Redesigning a minibinder against an mRNA interferase

The target was an mRNA interferase, a bacterial toxin that cuts messenger RNA. Its binding site was a largely hydrophobic surface of helices and loops, with some backbone exposed for hydrogen bonding.

Target sequence: MKRGDVYMVDLEPTHGREQRGHRPVVIVSPDAFNQATQLPVVAPITNGGDFARRIGFAVPLEGTSTSGVIRCDQPRVLDLKARNGRRIETLPPEIMDEVLARLATLFE

The starting design, a helical minibinder of 75 residues: MTPKDAKKLVDVMEKFLKTGKVDKIDLAIYKIILEQIEEDAEDTDDEEDYKEYQKLAKRAQKLLPKVKKKLKKRR

In silico complex, binder last:
Amino acid sequence: MKRGDVYMVDLEPTHGREQRGHRPVVIVSPDAFNQATQLPVVAPITNGGDFARRIGFAVPLEGTSTSGVIRCDQPRVLDLKARNGRRIETLPPEIMDEVLARLATLFE
Amino acid sequence: MTPKDAKKLVDVMEKFLKTGKVDKIDLAIYKIILEQIEEDAEDTDDEEDYKEYQKLAKRAQKLLPKVKKKLKKRR
């Protein structure tokens, strides 16, 4: 589990309330943290995100296998193994730089 | 997440802070984890779990000023 990895995960109502079904997420926590805990912090990827777009916390996916926007305003800890997580791809550094910049400002 | 998972997160947060490599992203990560522990404390019906989440939240809260202090000392 490395920062920038996109996982498809099972987001059933009993595991979360914001998004449901099998959904992509991107790992944003550091690699050493992910290996030590097996509990990465992730940001969800959605097709919507109109509110996040208005406040500048939606990073669009372009040139990737996964489509949609990364919701940098909705990070959370997920147990990817418990949610049947499967790695799809790793995002390019340019996209991850934008994601991390928005996360750094989230709690200002 | 369970209290066991939350404890693992806080233990690792404390360990990594001691190694001295933290940045603005790490501060955000720590705040995200703290916020989720606080939510889990509010969501549980188990009194022992509630007490454990509160103990872990207090430990995590104490780390935030230390992370901020290290950010001021970075190059």

In the binder's first helix, L9 and V12 lay against the target's F33 and T37. Its second helix stretched from I25, on the target's L100 and A104, to Q36, which hydrogen-bonded to the backbone of the target's V77. All structures and outcomes here were computed, and none was tested experimentally.

It would seem that F16->Y left predicted affinity about where it was. This first-helix ring traded the target's A32 and F33 for P30, and the binder's K31 lost a hydrogen bond to the backbone of the target's F107. The starting design stayed.

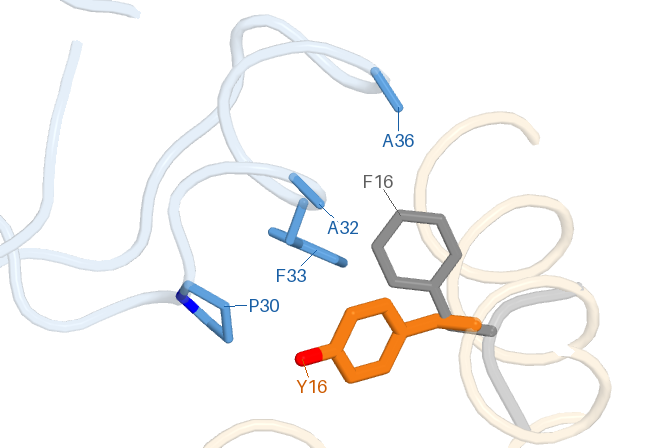
F16->Y near the target's P30, A32 and F33, with the old side chain gray, the new one orange and target residues blue. Dashes in these pictures mark polar contacts in a single prediction; the description keeps to bonds found in a majority of the models.

The I29->L variant was predicted to bind more tightly than the starting design. In the second helix, leucine kept the target's S29 and V41 and exchanged V28 for P30. The binder's K31 again lost its hydrogen bond, so the gain may have come from leucine's different branching fitting this patch better. This became the best design so far.

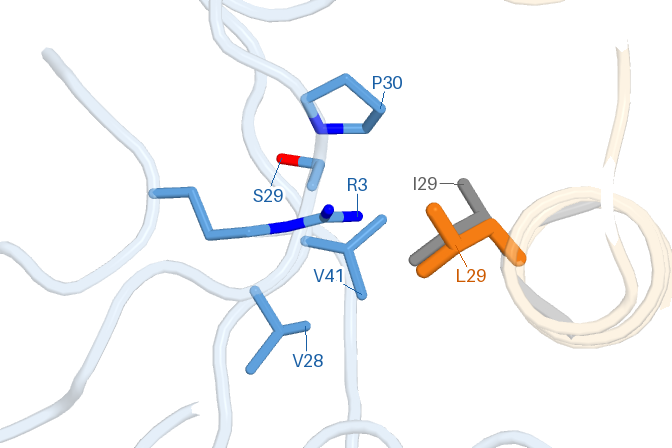
I29->L among the target's V28, S29, P30 and V41.

With A28->S, the binder was expected to hold the target about as firmly. Serine stayed against the target's F107 and added a hydrogen bond to the backbone of L103, perhaps only repaying the cost of taking its hydroxyl out of water. The change was set aside.

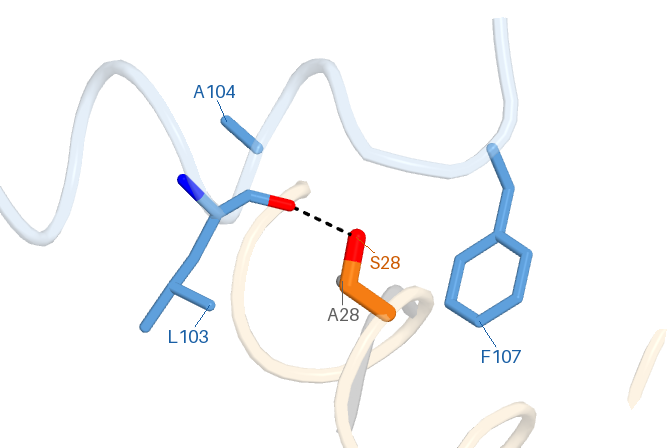
A28->S beside the target's L103, A104 and F107.

It appeared that L9->R + F16->N + I32->R + E35->K left predicted affinity far lower, with no reliable placement of the binder. L9 had nestled among the target's F33, T37, L39 and V77, and I32 against its V41, P75 and F107. Burying arginines there was probably costly, though no change was isolated.

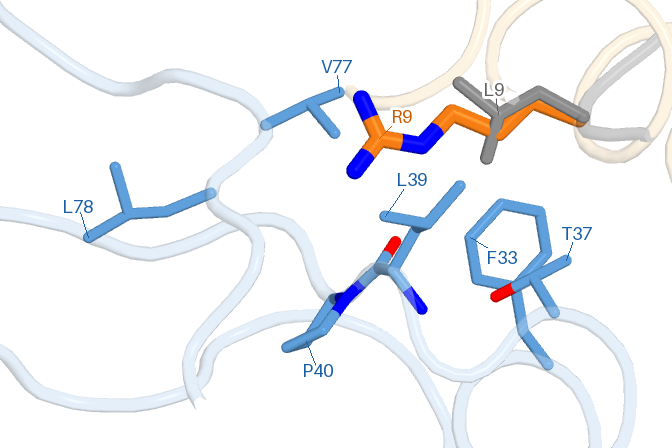
L9->R overlaid on the earlier design's pose, near the target's F33, T37, L39 and V77.

The F16->L + K24->V + I32->Y + E35->F variant was predicted to bind far more weakly than the best design so far. Tyrosine gained a hydrogen bond to the backbone of the target's P75, but position 24 lost its salt bridge to the target's E108, and position 35 left the target's F107. The binder's Q36 also let go of the target's V77. Any of these losses could have contributed.

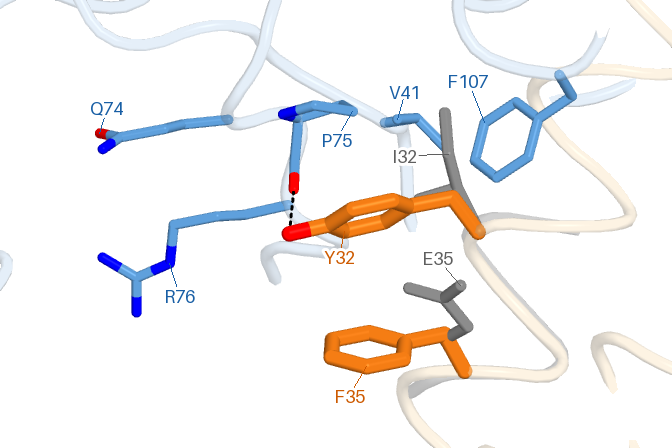
I32->Y and E35->F near the target's V41, P75 and F107.

With Y50->R, the modelled binder held the target about as firmly. Neither residue at this third-helix position made lasting contact with the target, and tyrosine stayed.

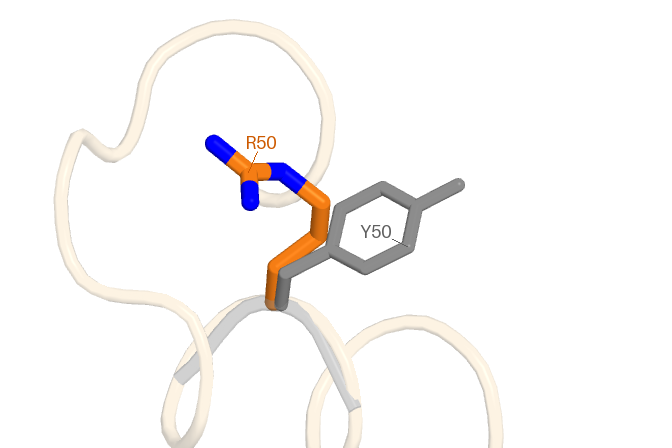
Y50->R, with no target residue close enough to draw.

It would seem that F16->E + I25->V + A28->S + E35->I raised predicted affinity. Glutamate 16 retained only the target's F33, valine still covered its L100 and A104, and serine again bonded to its L103 backbone. Isoleucine replaced a charged side chain against the target's F107, plausibly a better partner for an aromatic ring. Serine alone had made little difference, and no single change could be credited. All four joined L29 in the best design so far.

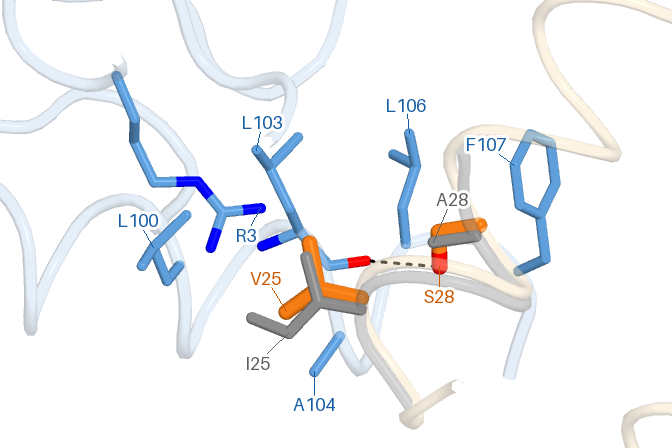
I25->V and A28->S beside the target's L100, L103, A104 and F107.

The K8->Y variant was predicted to associate less readily than that design. In the first helix, tyrosine kept the target's T37 and added contact with A36, including a backbone hydrogen bond. The binder's D43 also bonded to the target's H15. These added contacts did not explain the decline.

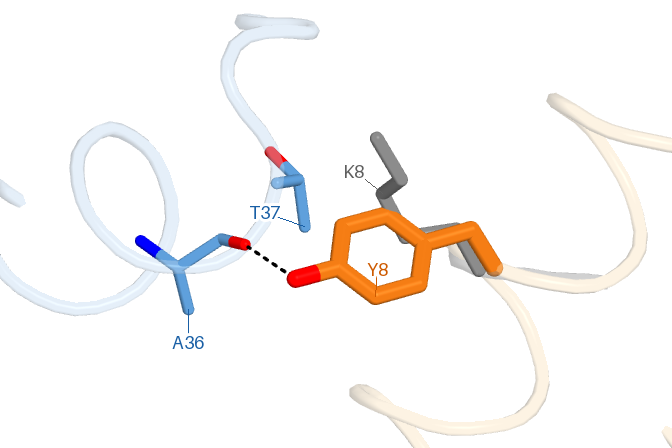
K8->Y beside the target's A36 and T37.

With K62->A, the binder was expected to hold on about as firmly. This third-helix position had no stable partner on the target before or after, and lysine was retained.

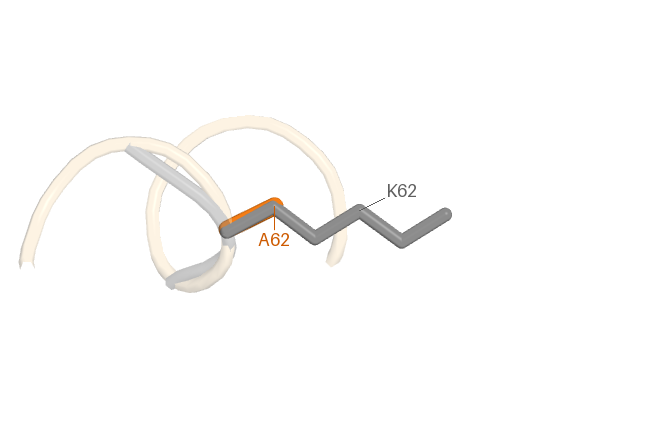
K62->A, with no target residue near enough to show.

The change K73->A appeared to leave computed affinity where it was. Near the end of the same helix, neither side chain engaged the target steadily, and the change was dropped.

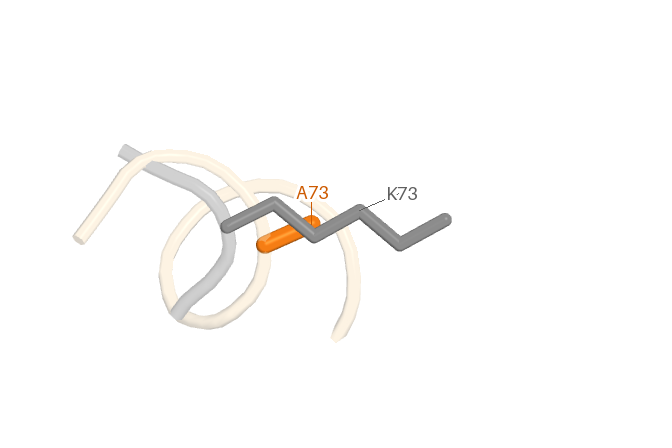
K73->A, with no target residue in view.

The M13->W variant was predicted to bind less tightly than the best design so far. Methionine in the first helix had only grazed the target's F33, and tryptophan found no lasting contact. Its bulk may have disturbed the binder's own packing.

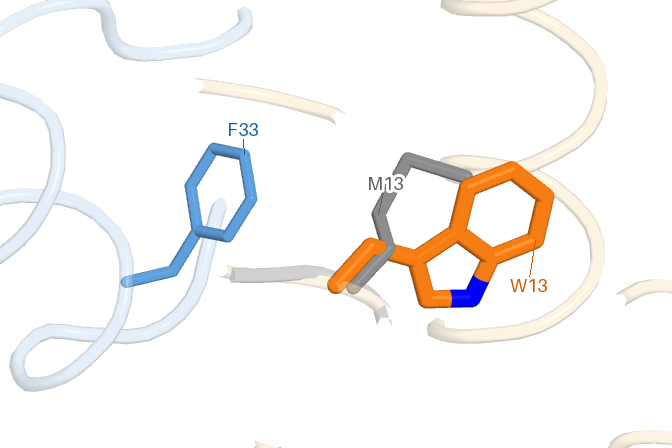
M13->W near the target's F33.

With A6->S, the modelled binder held the target about as firmly. Neither first-helix side chain settled against the target, although the binder's M1 now reached the target's V77. Alanine stayed.

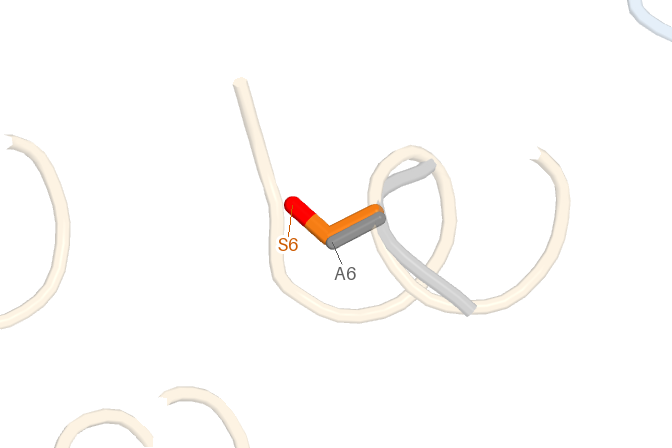
A6->S, with no target residue within drawing range.

It seemed that M13->V + V25->N + I32->W + Q36->W left predicted affinity far lower, and the complex could not be modelled with confidence. Two tryptophans may have crowded the target's loop at P75 and V77, where the binder's I32 and Q36 had rested. Asparagine also put a polar group where valine had met the target's L100 and A104. These effects could not be separated.

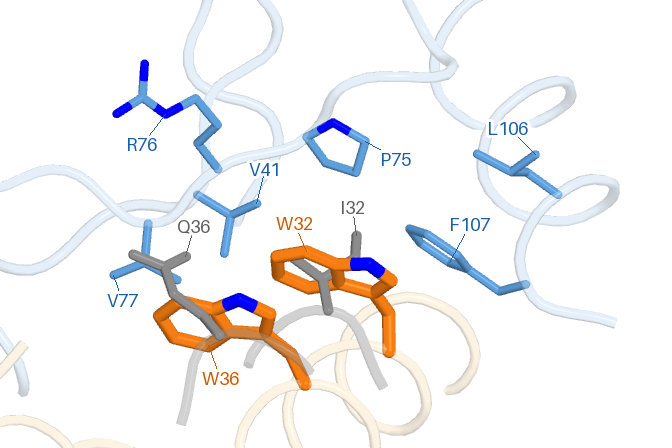
I32->W and Q36->W with the target's V41, P75, V77 and F107.

The D26->W variant was predicted to associate far less readily than the best design so far. Aspartate in the second helix had only brushed the target's P30, and tryptophan merely skimmed P30 and F33. The target's V41 lost the binder's I33 and gained its I32. That suggested a shifted helix, but hardly explained so large a drop.

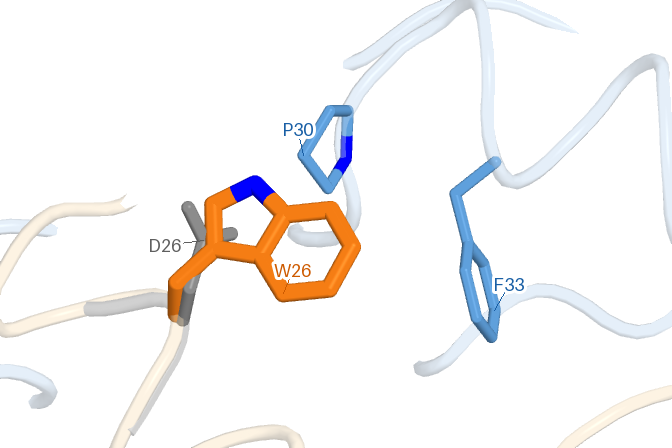
D26->W near the target's P30 and F33.

With I32->A, the binder was expected to grip about as firmly. Alanine kept the target's P75 but lost F107. New contacts may have compensated, as the binder's M1 and I33 reached the target's V77, and L29 the target's V28. Isoleucine was retained.

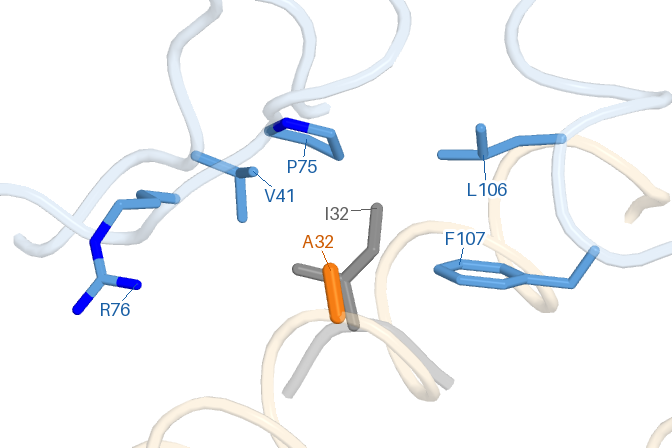
I32->A among the target's V41, P75 and F107.

It would seem that K24->R + L29->F + I33->E + Q36->Y lowered predicted affinity sharply, leaving no trustworthy bound arrangement. Glutamate brought a charge where isoleucine had met the target's F33 and V41, phenylalanine may have overfilled leucine's place, and the glutamine that bonded to the target's V77 was gone. Which mattered most was unclear.

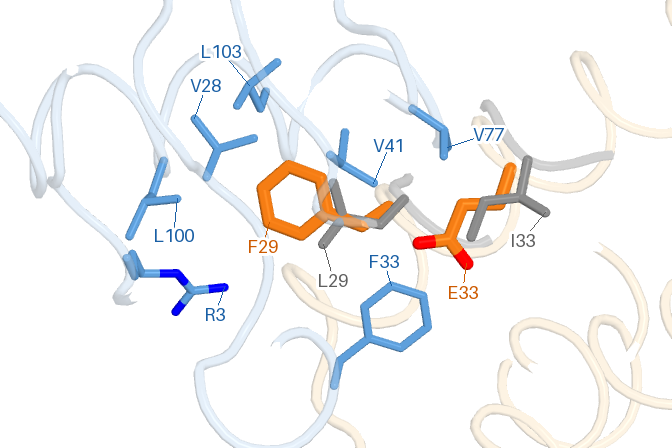
L29->F and I33->E with the target's V28, F33, V41 and V77.

The K8->R + V25->K + S28->Q + K31->E variant was predicted to bind far more weakly than the best design so far. Lysine 25 gave up the target's L100 and A104 and sat near its positively charged R3. The hydrogen bond to the target's L103 and the salt bridge to its E108 also vanished. Together, these costs probably outweighed new bonds from the binder's R8 and D26 to the target's T37 backbone and R3, respectively.

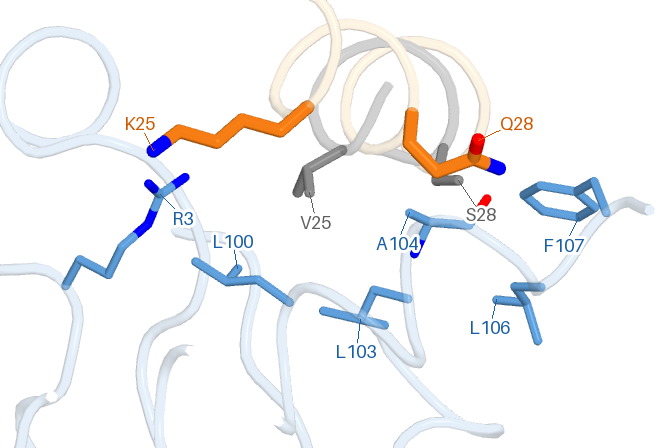
S28->Q and V25->K near the target's R3, L100, L103 and A104.

The best design overall carried F16->E + I25->V + A28->S + I29->L + E35->I. It had a confidently modelled interface and was predicted to bind far better than the start.

Final sequence: MTPKDAKKLVDVMEKELKTGKVDKVDLSLYKIILIQIEEDAEDTDDEEDYKEYQKLAKRAQKLLPKVKKKLKKRR

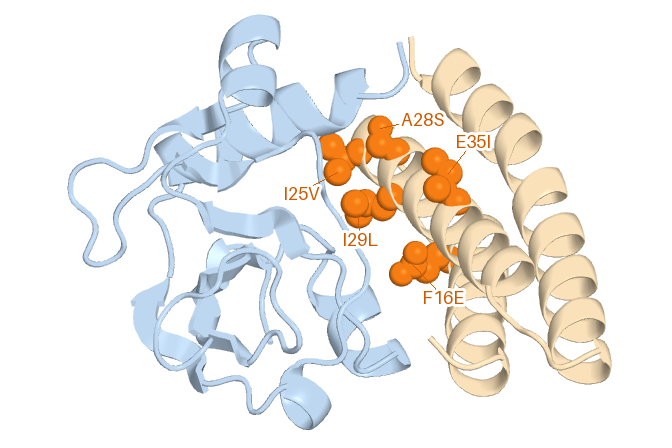
The final complex, with the target pale blue, the binder pale orange and changed side chains as orange spheres.

For this target, the predictions favored aliphatic side chains of moderate size at the core of the interface. The binder's L9, V12 and I33 gathered around the target's F33, L29 met the target's V41, V25 covered its L100 and A104, and I32 and I35 lay against its F107, though position 32 tolerated alanine. Around that core, the binder's S28 and Q36 offered hydrogen bonds to exposed backbone, and K24 a positive charge for the target's E108.

The predictions disfavored large aromatics at binder positions 8, 13 and 26. They also went against combinations that put charge at 9, 25, 32 or 33, or rings at 29, 32 or 36, while the third-helix changes, away from the target, made little difference.